Variants of a minibinder against Csx16

The starting design was a 64-residue minibinder, modelled with one of its strands lying alongside a strand of the target, the CRISPR-associated protein Csx16 from Gammaproteobacteria. All structures and changes in binding described here were computed, and none was measured.

Target sequence: MTVYFVSRHAGARDWLARQGLAVDQQIAHLDPAGVIQGDTVIGTLPVNLAAEVCARGARYVHLSLQLPLDRRGQELTADELEAHGARLQAYTVSAV

Starting design: DNEGGFEQIVERTFKSERAMKRFLKRMAFKLYKQGYGKVLAAMRYDPENKVWVIIILAFRAENQ

Predicted starting complex, target first:
């Protein structure tokens, strides 16, 4: 069982640690071919990639946050992530 | 933003997972008959409000 964190935010690992979550790997881009049943993927995946993660039997946990336009694309500290309403929501995403 | 060209069709809540999944099957069938090429469902449980939340997204395939 591997816990992946997919994020570009500099403080995201620290922010996750504040939430009490252990992350095995932090990566900028997920190759879903390596994801197996029982893994967890935390991050901000496109919906079709999230569906592939779930189809492989892994759990998808979406990182939600509200960013002002002038902050989009910027790496944020853990304090900044919290200030912008960062939260985790587990989704099951399925192709039908 | 829609990822990969998927558009959000509907967001609904249900008190039971069974009712939510039944709705998904019916909606997917309708969307495929209307010419959508792919249908995805994002589903979660909201423990604060004690409801299942579903968002149905679809990709238009009429030119594909």
């Amino acid at each position: 069982m591997t816990v992946y964190f997919v994020s570009r935010h500099a403080g995201a690992r620290d922010w996750l640690a504040r939430q009490g979550l252990a992350v095995d790997q932090q990566i900028a881009h997920l190759d879903p071919a390596g994801v197996i049943q029982g893994d967890t993927v935390i991050g901000t995946l496109p919906v079709n990639l999230a569906a592939e993660v779930c189809a492989r039997g892994a759990r998808y946990v979406h990182l939600s946050l509200q960013l002002p336009l002038d902050r989009r694309g910027q790496e944020l500290t853990a304090d900044e992530l919290e200030a912008h309403g960062a939260r985790l929501q587990a989704y099951t995403v399925s192709a039908v | 933003d829609n990822e990969g060209g998927f558009e959000q069709i509907v967001e609904r809540t249900f008190k039971s997972e069974r009712a939510m999944k039944r709705f998904l099957k019916r909606m997917a069938f309708k969307l495929y008959k209307q010419g959508y090429g792919k249908v995805l469902a994002a589903m979660r449980y909201d423990p604060e409000n004690k409801v299942w939340v579903i968002i149905i997204l679809a990709f238009r395939a009429e030119n594909q």

The binder's second strand paired with the target's C-terminal stretch, with backbone hydrogen bonds from V39, A41 and M43 to target V96, S94 and T92, respectively. Binder A42 and R44 lay against target Y91, and L40 touched target V47, N48 and A95. From the binder's helix, L24, A28 and Y32 gathered around target V96, while E3 and F6 in the N-terminal loop rested on target V47.

The first trial, A42V, enlarged the strand alanine that touched target Y91. The variant was a far poorer predicted binder, and no reliable complex emerged. A branched side chain probably needed more room than the paired strands left.

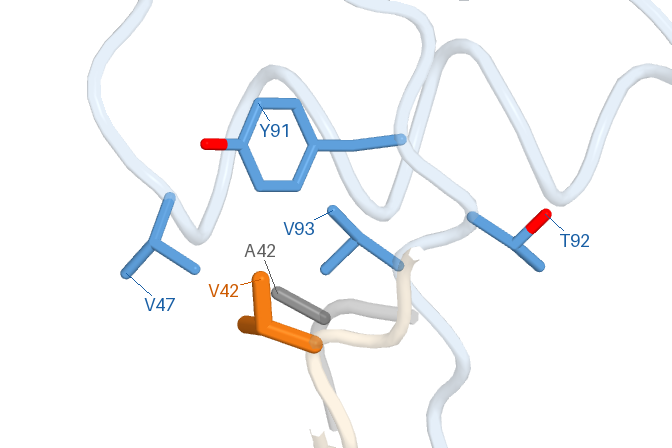
A42V beside target V47, Y91, T92 and V93, with the old side chain gray, the new one orange and target residues blue. Only one of the repeated predictions is pictured each time, with dashes for its possible hydrogen bonds; a bond that most other predictions lack is treated as absent in the text.

Trial 2 combined V39H and M43T. The original residues met target V96 and T92, respectively, through both packing and backbone hydrogen bonds. Together the edits gave a much poorer predicted binder, which could not be placed with confidence. A polar ring may have suited the nonpolar surroundings of target V96 badly, but neither edit was tried alone.

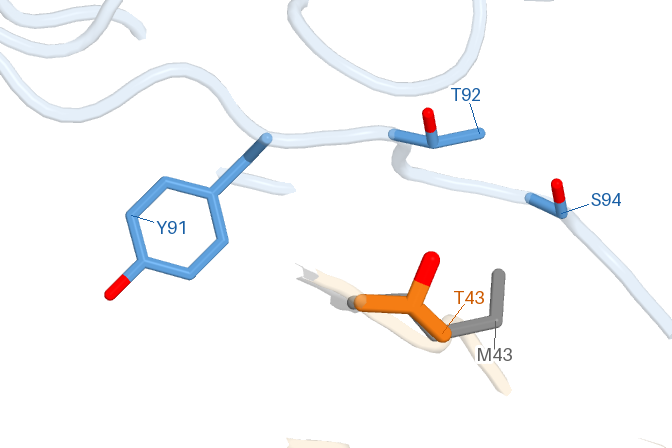
M43T near target Y91, T92 and S94, with the variant overlaid on the earlier pose.

In trial 3, A41D and M43Q replaced the backbone partners of target S94 and T92. This was a far poorer predicted binder, with no dependable pose. Burying an aspartate's charge beside the paired strands could be costly, though this trial did not separate the two edits.

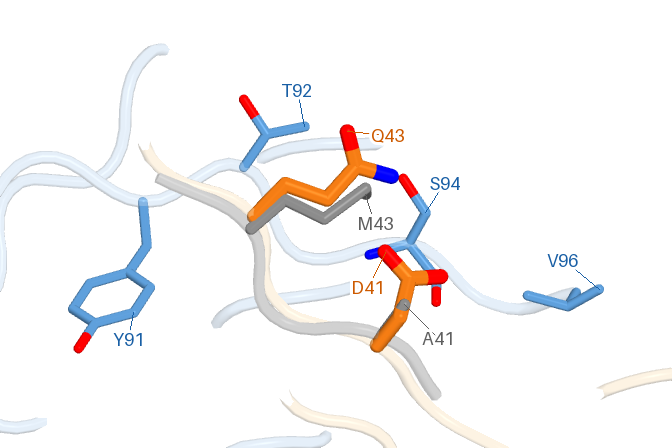
A41D and M43Q near target Y91, T92, S94 and V96, overlaid on the earlier pose.

Trial 4 was R44P, at an arginine that touched target Q89 and Y91 and hydrogen-bonded to the latter. A much poorer predicted binder resulted, and its placement was uncertain. Proline lacks arginine's reach and hydrogen-bond donors, and it may also have distorted the strand.

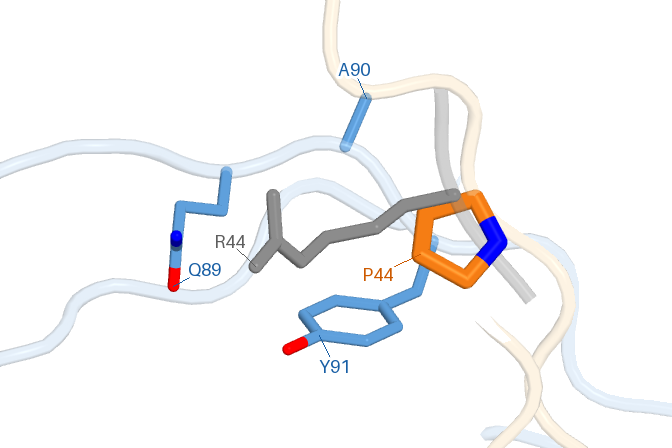
R44P near target Q89, A90 and Y91, superimposed on the earlier pose.

Trial 5, L24A, shortened a helix residue in contact with target V96. The variant was a far better predicted binder and became the working design. Alanine still touched that valine, which suggested that leucine had crowded the site and that a methyl group let the target's last residue settle more easily.

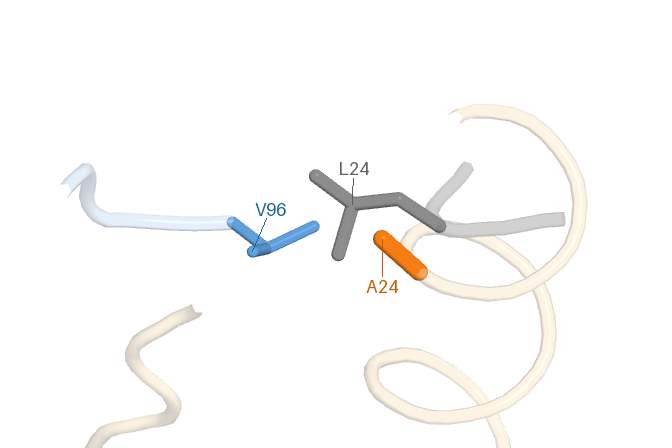
L24A beside target V96.

With A24 in place, binder E3 touched target V47 and also hydrogen-bonded to its backbone. Trial 6 made the edit E3A. The result was neither a better nor a poorer predicted binder, and it was not kept. Alanine had no consistent contact with the target, so the glutamate's interactions seemed to bring little net benefit.

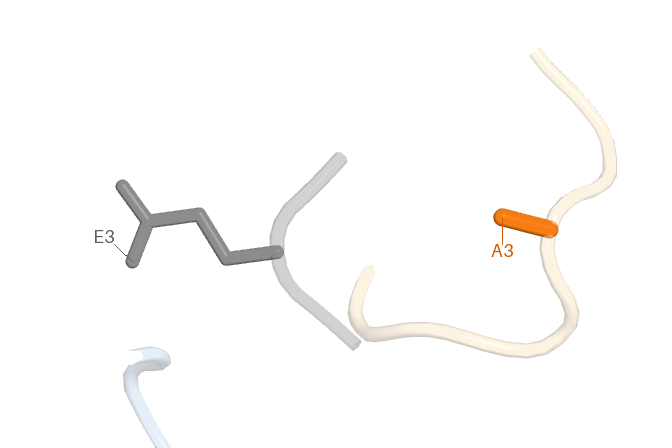
E3A, with the previous binder overlaid on the new pose and no target residue near enough to draw.

Trial 7, E3Q, removed the charge from the same neighbour of target V47 while keeping its length. It was about as good a predicted binder as the working design, which stayed in place. Glutamine preserved both the packing and the hydrogen bond, so neither appeared to require a negative charge.

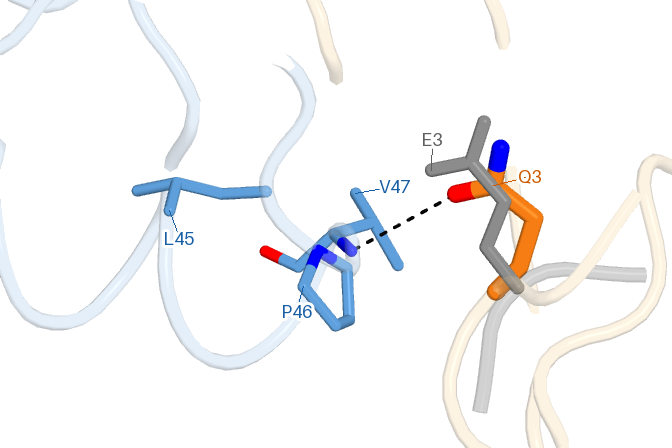
E3Q beside target L45, P46 and V47.

In trial 8, V39M changed the residue whose backbone paired with target V96. This made a poorer predicted binder. The pairing survived, but target V96 lost its contact with binder A24 and its hydrogen bond from binder Y32. The longer methionine may have nudged the target's end away from the helix.

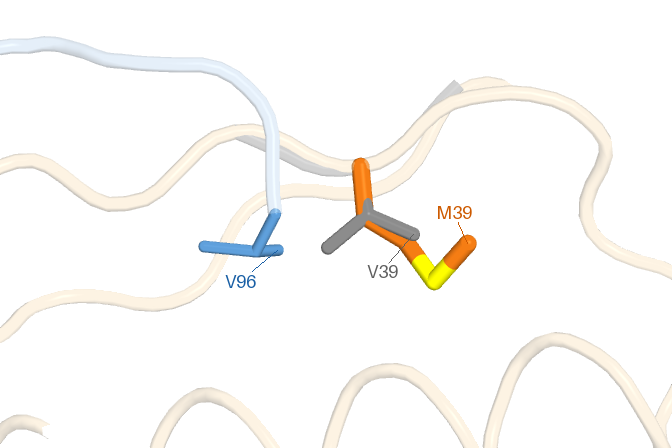
V39M beside target V96.

Trial 9 tested M43K, where methionine lay against target T92 and shared a backbone hydrogen bond with it. The variant was a comparable predicted binder and was not carried forward. Lysine kept the hydrogen bond but lost the packing, while binder V39 gained packing against target V96. The backbone seemed to matter more here than the side chain.

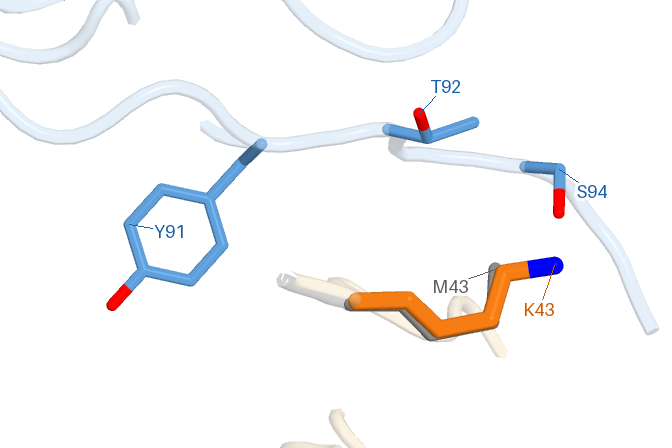
M43K beside target Y91, T92 and S94.

Trial 10, A41L, added bulk to the backbone partner of target S94. Leucine made a far poorer predicted binder, for which no trustworthy pose was obtained. The earlier variant carrying aspartate here had fared similarly, so lack of space was a plausible explanation for both.

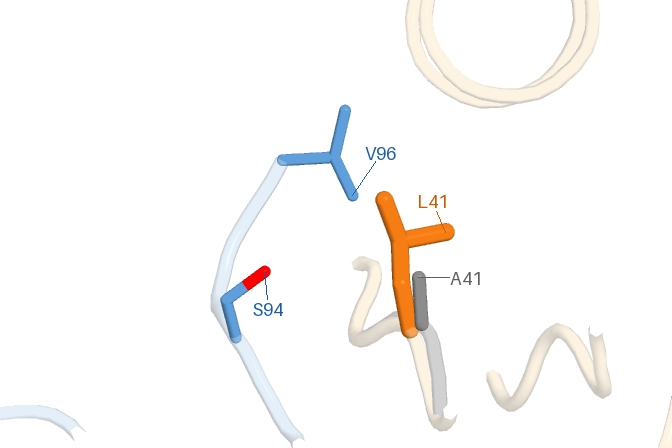
A41L near target S94 and V96, overlaid on the earlier pose.

Trial 11 paired E3Y, at the loop contact with target V47, with M43Q, at the strand contact with target T92. As a predicted binder it was about level with the working design, and neither edit was kept. Tyrosine only grazed target V47, while glutamine retained both of methionine's interactions. This tolerance pointed to A41D as the likelier source of trouble in trial 3.

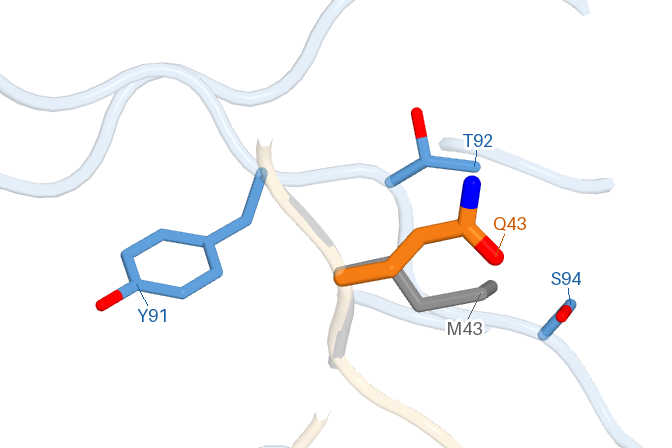
M43Q beside target Y91, T92 and S94.

In trial 12, E3L put a nonpolar side chain where glutamate had hydrogen-bonded to target V47. The outcome was a similar predicted binder, leaving the working design unchanged. Leucine hardly reached that valine, but binder N2 now touched target L45 and P46 and hydrogen-bonded to the backbone of target T44. The loop may have traded one set of contacts for another.

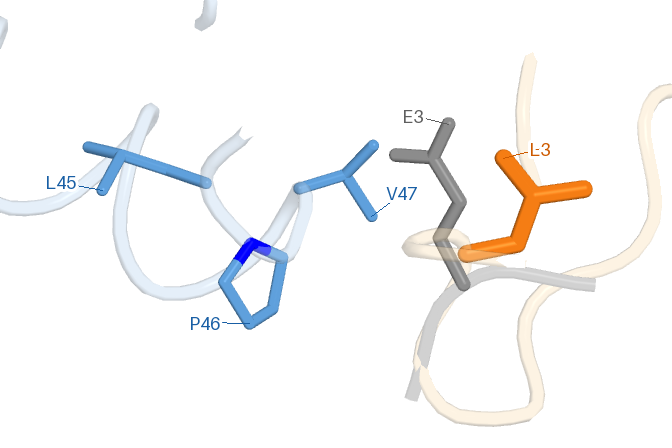
E3L beside target L45, P46 and V47.

Trial 13 combined Y32W and I55M. The helix tyrosine hydrogen-bonded to the backbone of target V96, and the isoleucine, on the third strand, brushed target Y91. The pair gave a much poorer predicted binder. Neither new residue held a steady contact with the target. Loss of the tyrosine hydroxyl was a plausible cause, although I55M could have contributed.

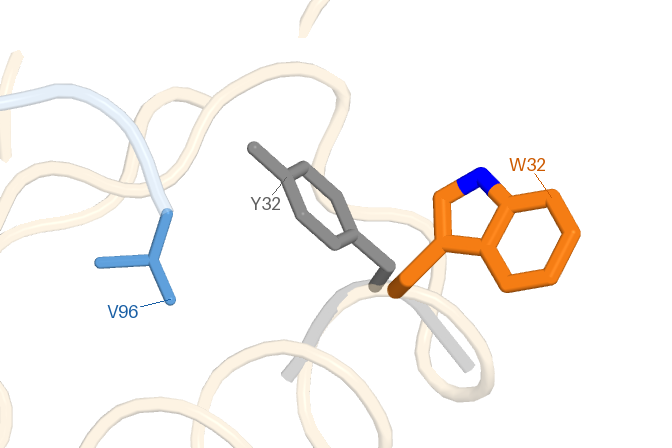
Y32W beside target V96.

Trial 14 introduced A28Y and R44Y, replacing an alanine against target V96 and the arginine against target Q89 and Y91. The variant was a far poorer predicted binder and had no well-defined position on the target. A ring at binder position 28 might have blocked the space for the valine, the arginine's contacts might have been missed, or both.

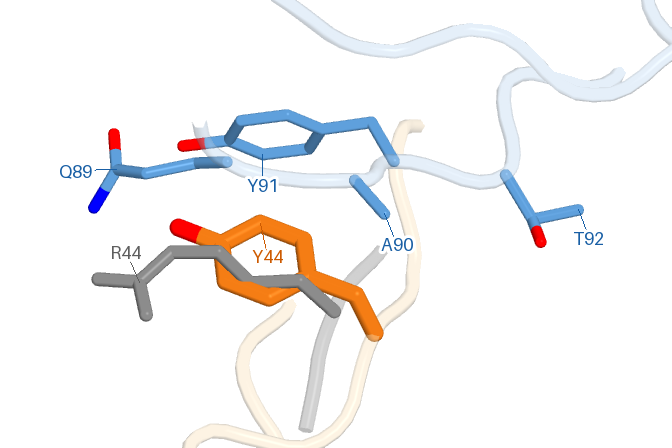
R44Y near target Q89, A90, Y91 and T92, superimposed on the earlier pose.

Trial 15, E3D, shortened the acidic side chain that reached target V47. It was no better or poorer a predicted binder and was set aside. Aspartate touched target P46 instead, without the hydrogen bond, again suggesting an adaptable loop.

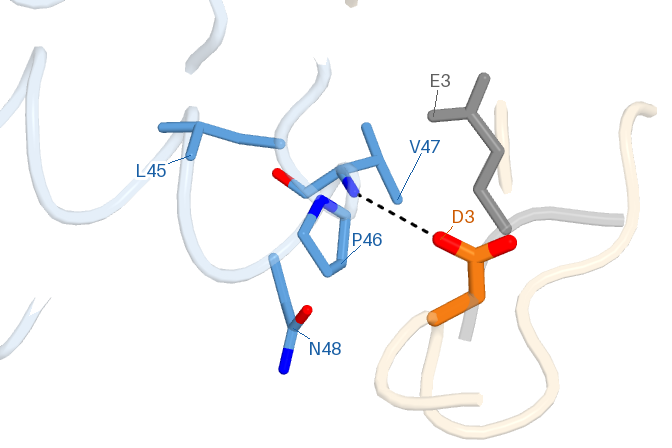
E3D beside target L45, P46, V47 and N48.

Trial 16 joined E3N with L57M. The glutamate touched and hydrogen-bonded to target V47, which the third-strand leucine only skimmed. This was a better predicted binder, and both edits entered the working design. Asparagine kept the bond to the backbone and touched target P46 and V47, while methionine made fuller contact with that valine. Since other replacements for E3 had changed little, the packing of M57 seemed the likelier cause, but neither edit was isolated.

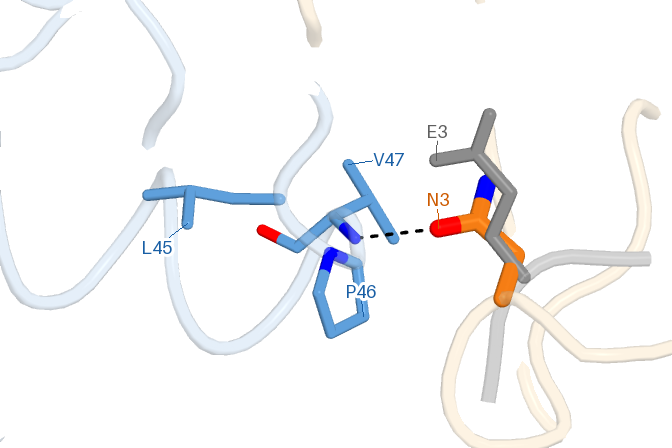
E3N beside target L45, P46 and V47.

In trial 17, M57F replaced the methionine now resting on target V47. Phenylalanine gave a better predicted binder and was carried forward. It touched the same valine, so the contacts alone did not explain the gain. A broad, rigid ring may have covered that residue more fully.

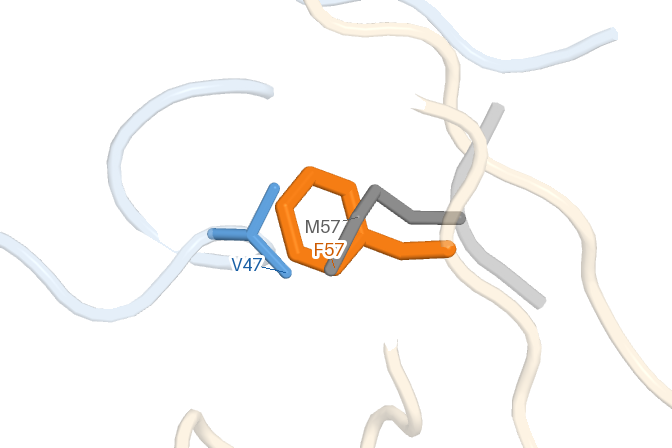
M57F beside target V47.

Trial 18, A42T, changed the alanine against target Y91. Compared with the working design, the variant was a far poorer predicted binder. Threonine touched both target Y91 and V93, but the hydrogen bonds from binder N3 to target V47 and from binder R44 to target Y91 disappeared. As with valine, a branched side chain probably crowded this position, at a cost that the added contact did not repay.

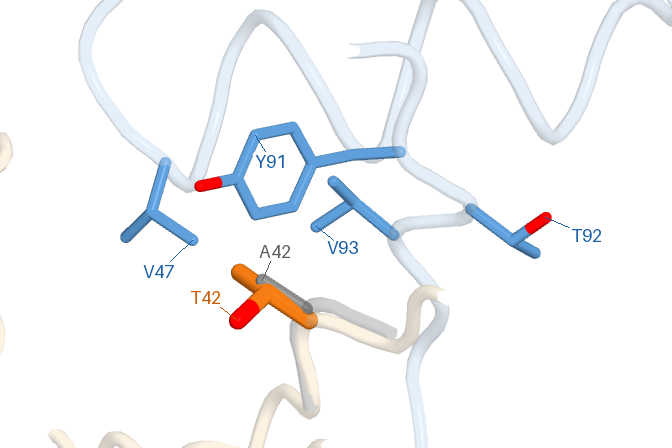
A42T beside target V47, Y91, T92 and V93.

The best design overall came from trial 17. It carried E3N, L24A and L57F relative to the start and was a far better predicted binder, with a confidently modelled interface.

Final design: DNNGGFEQIVERTFKSERAMKRFAKRMAFKLYKQGYGKVLAAMRYDPENKVWVIIIFAFRAENQ

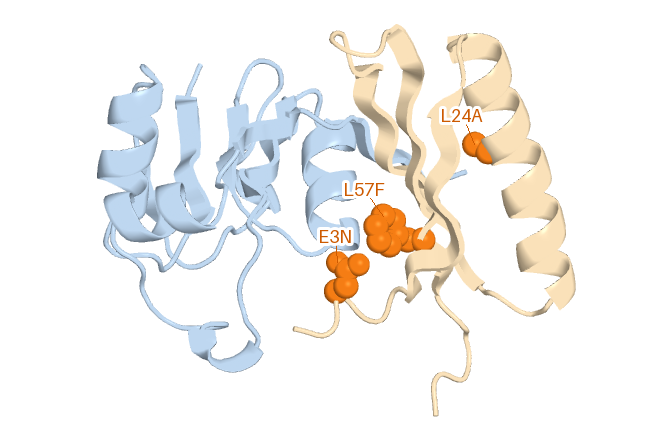
The final complex, with the target pale blue, the binder pale orange and side chains that differ from the start as orange spheres.

Against this target, the predictions favored a binder strand paired through positions 39, 41 and 43 with target V96, S94 and T92. They preferred alanine at binder positions 41 and 42 and valine over methionine at 39, while 43 accepted long polar side chains. Around target V96 they favored a small residue at binder position 24. Binder A28 and the hydrogen-bonding Y32 also appeared worth keeping, though each was changed only alongside another edit, and R44 supplied packing and a hydrogen bond at target Y91.

At target V47, the predictions favored a large nonpolar side chain at binder position 57, with phenylalanine the best of those tried. Binder F6 and L40 shared that patch but were never varied, and position 3 tolerated many kinds of residue. The changes to avoid were added bulk or branching at binder positions 41 and 42, proline in the pairing strand, and crowding around the target's terminal valine.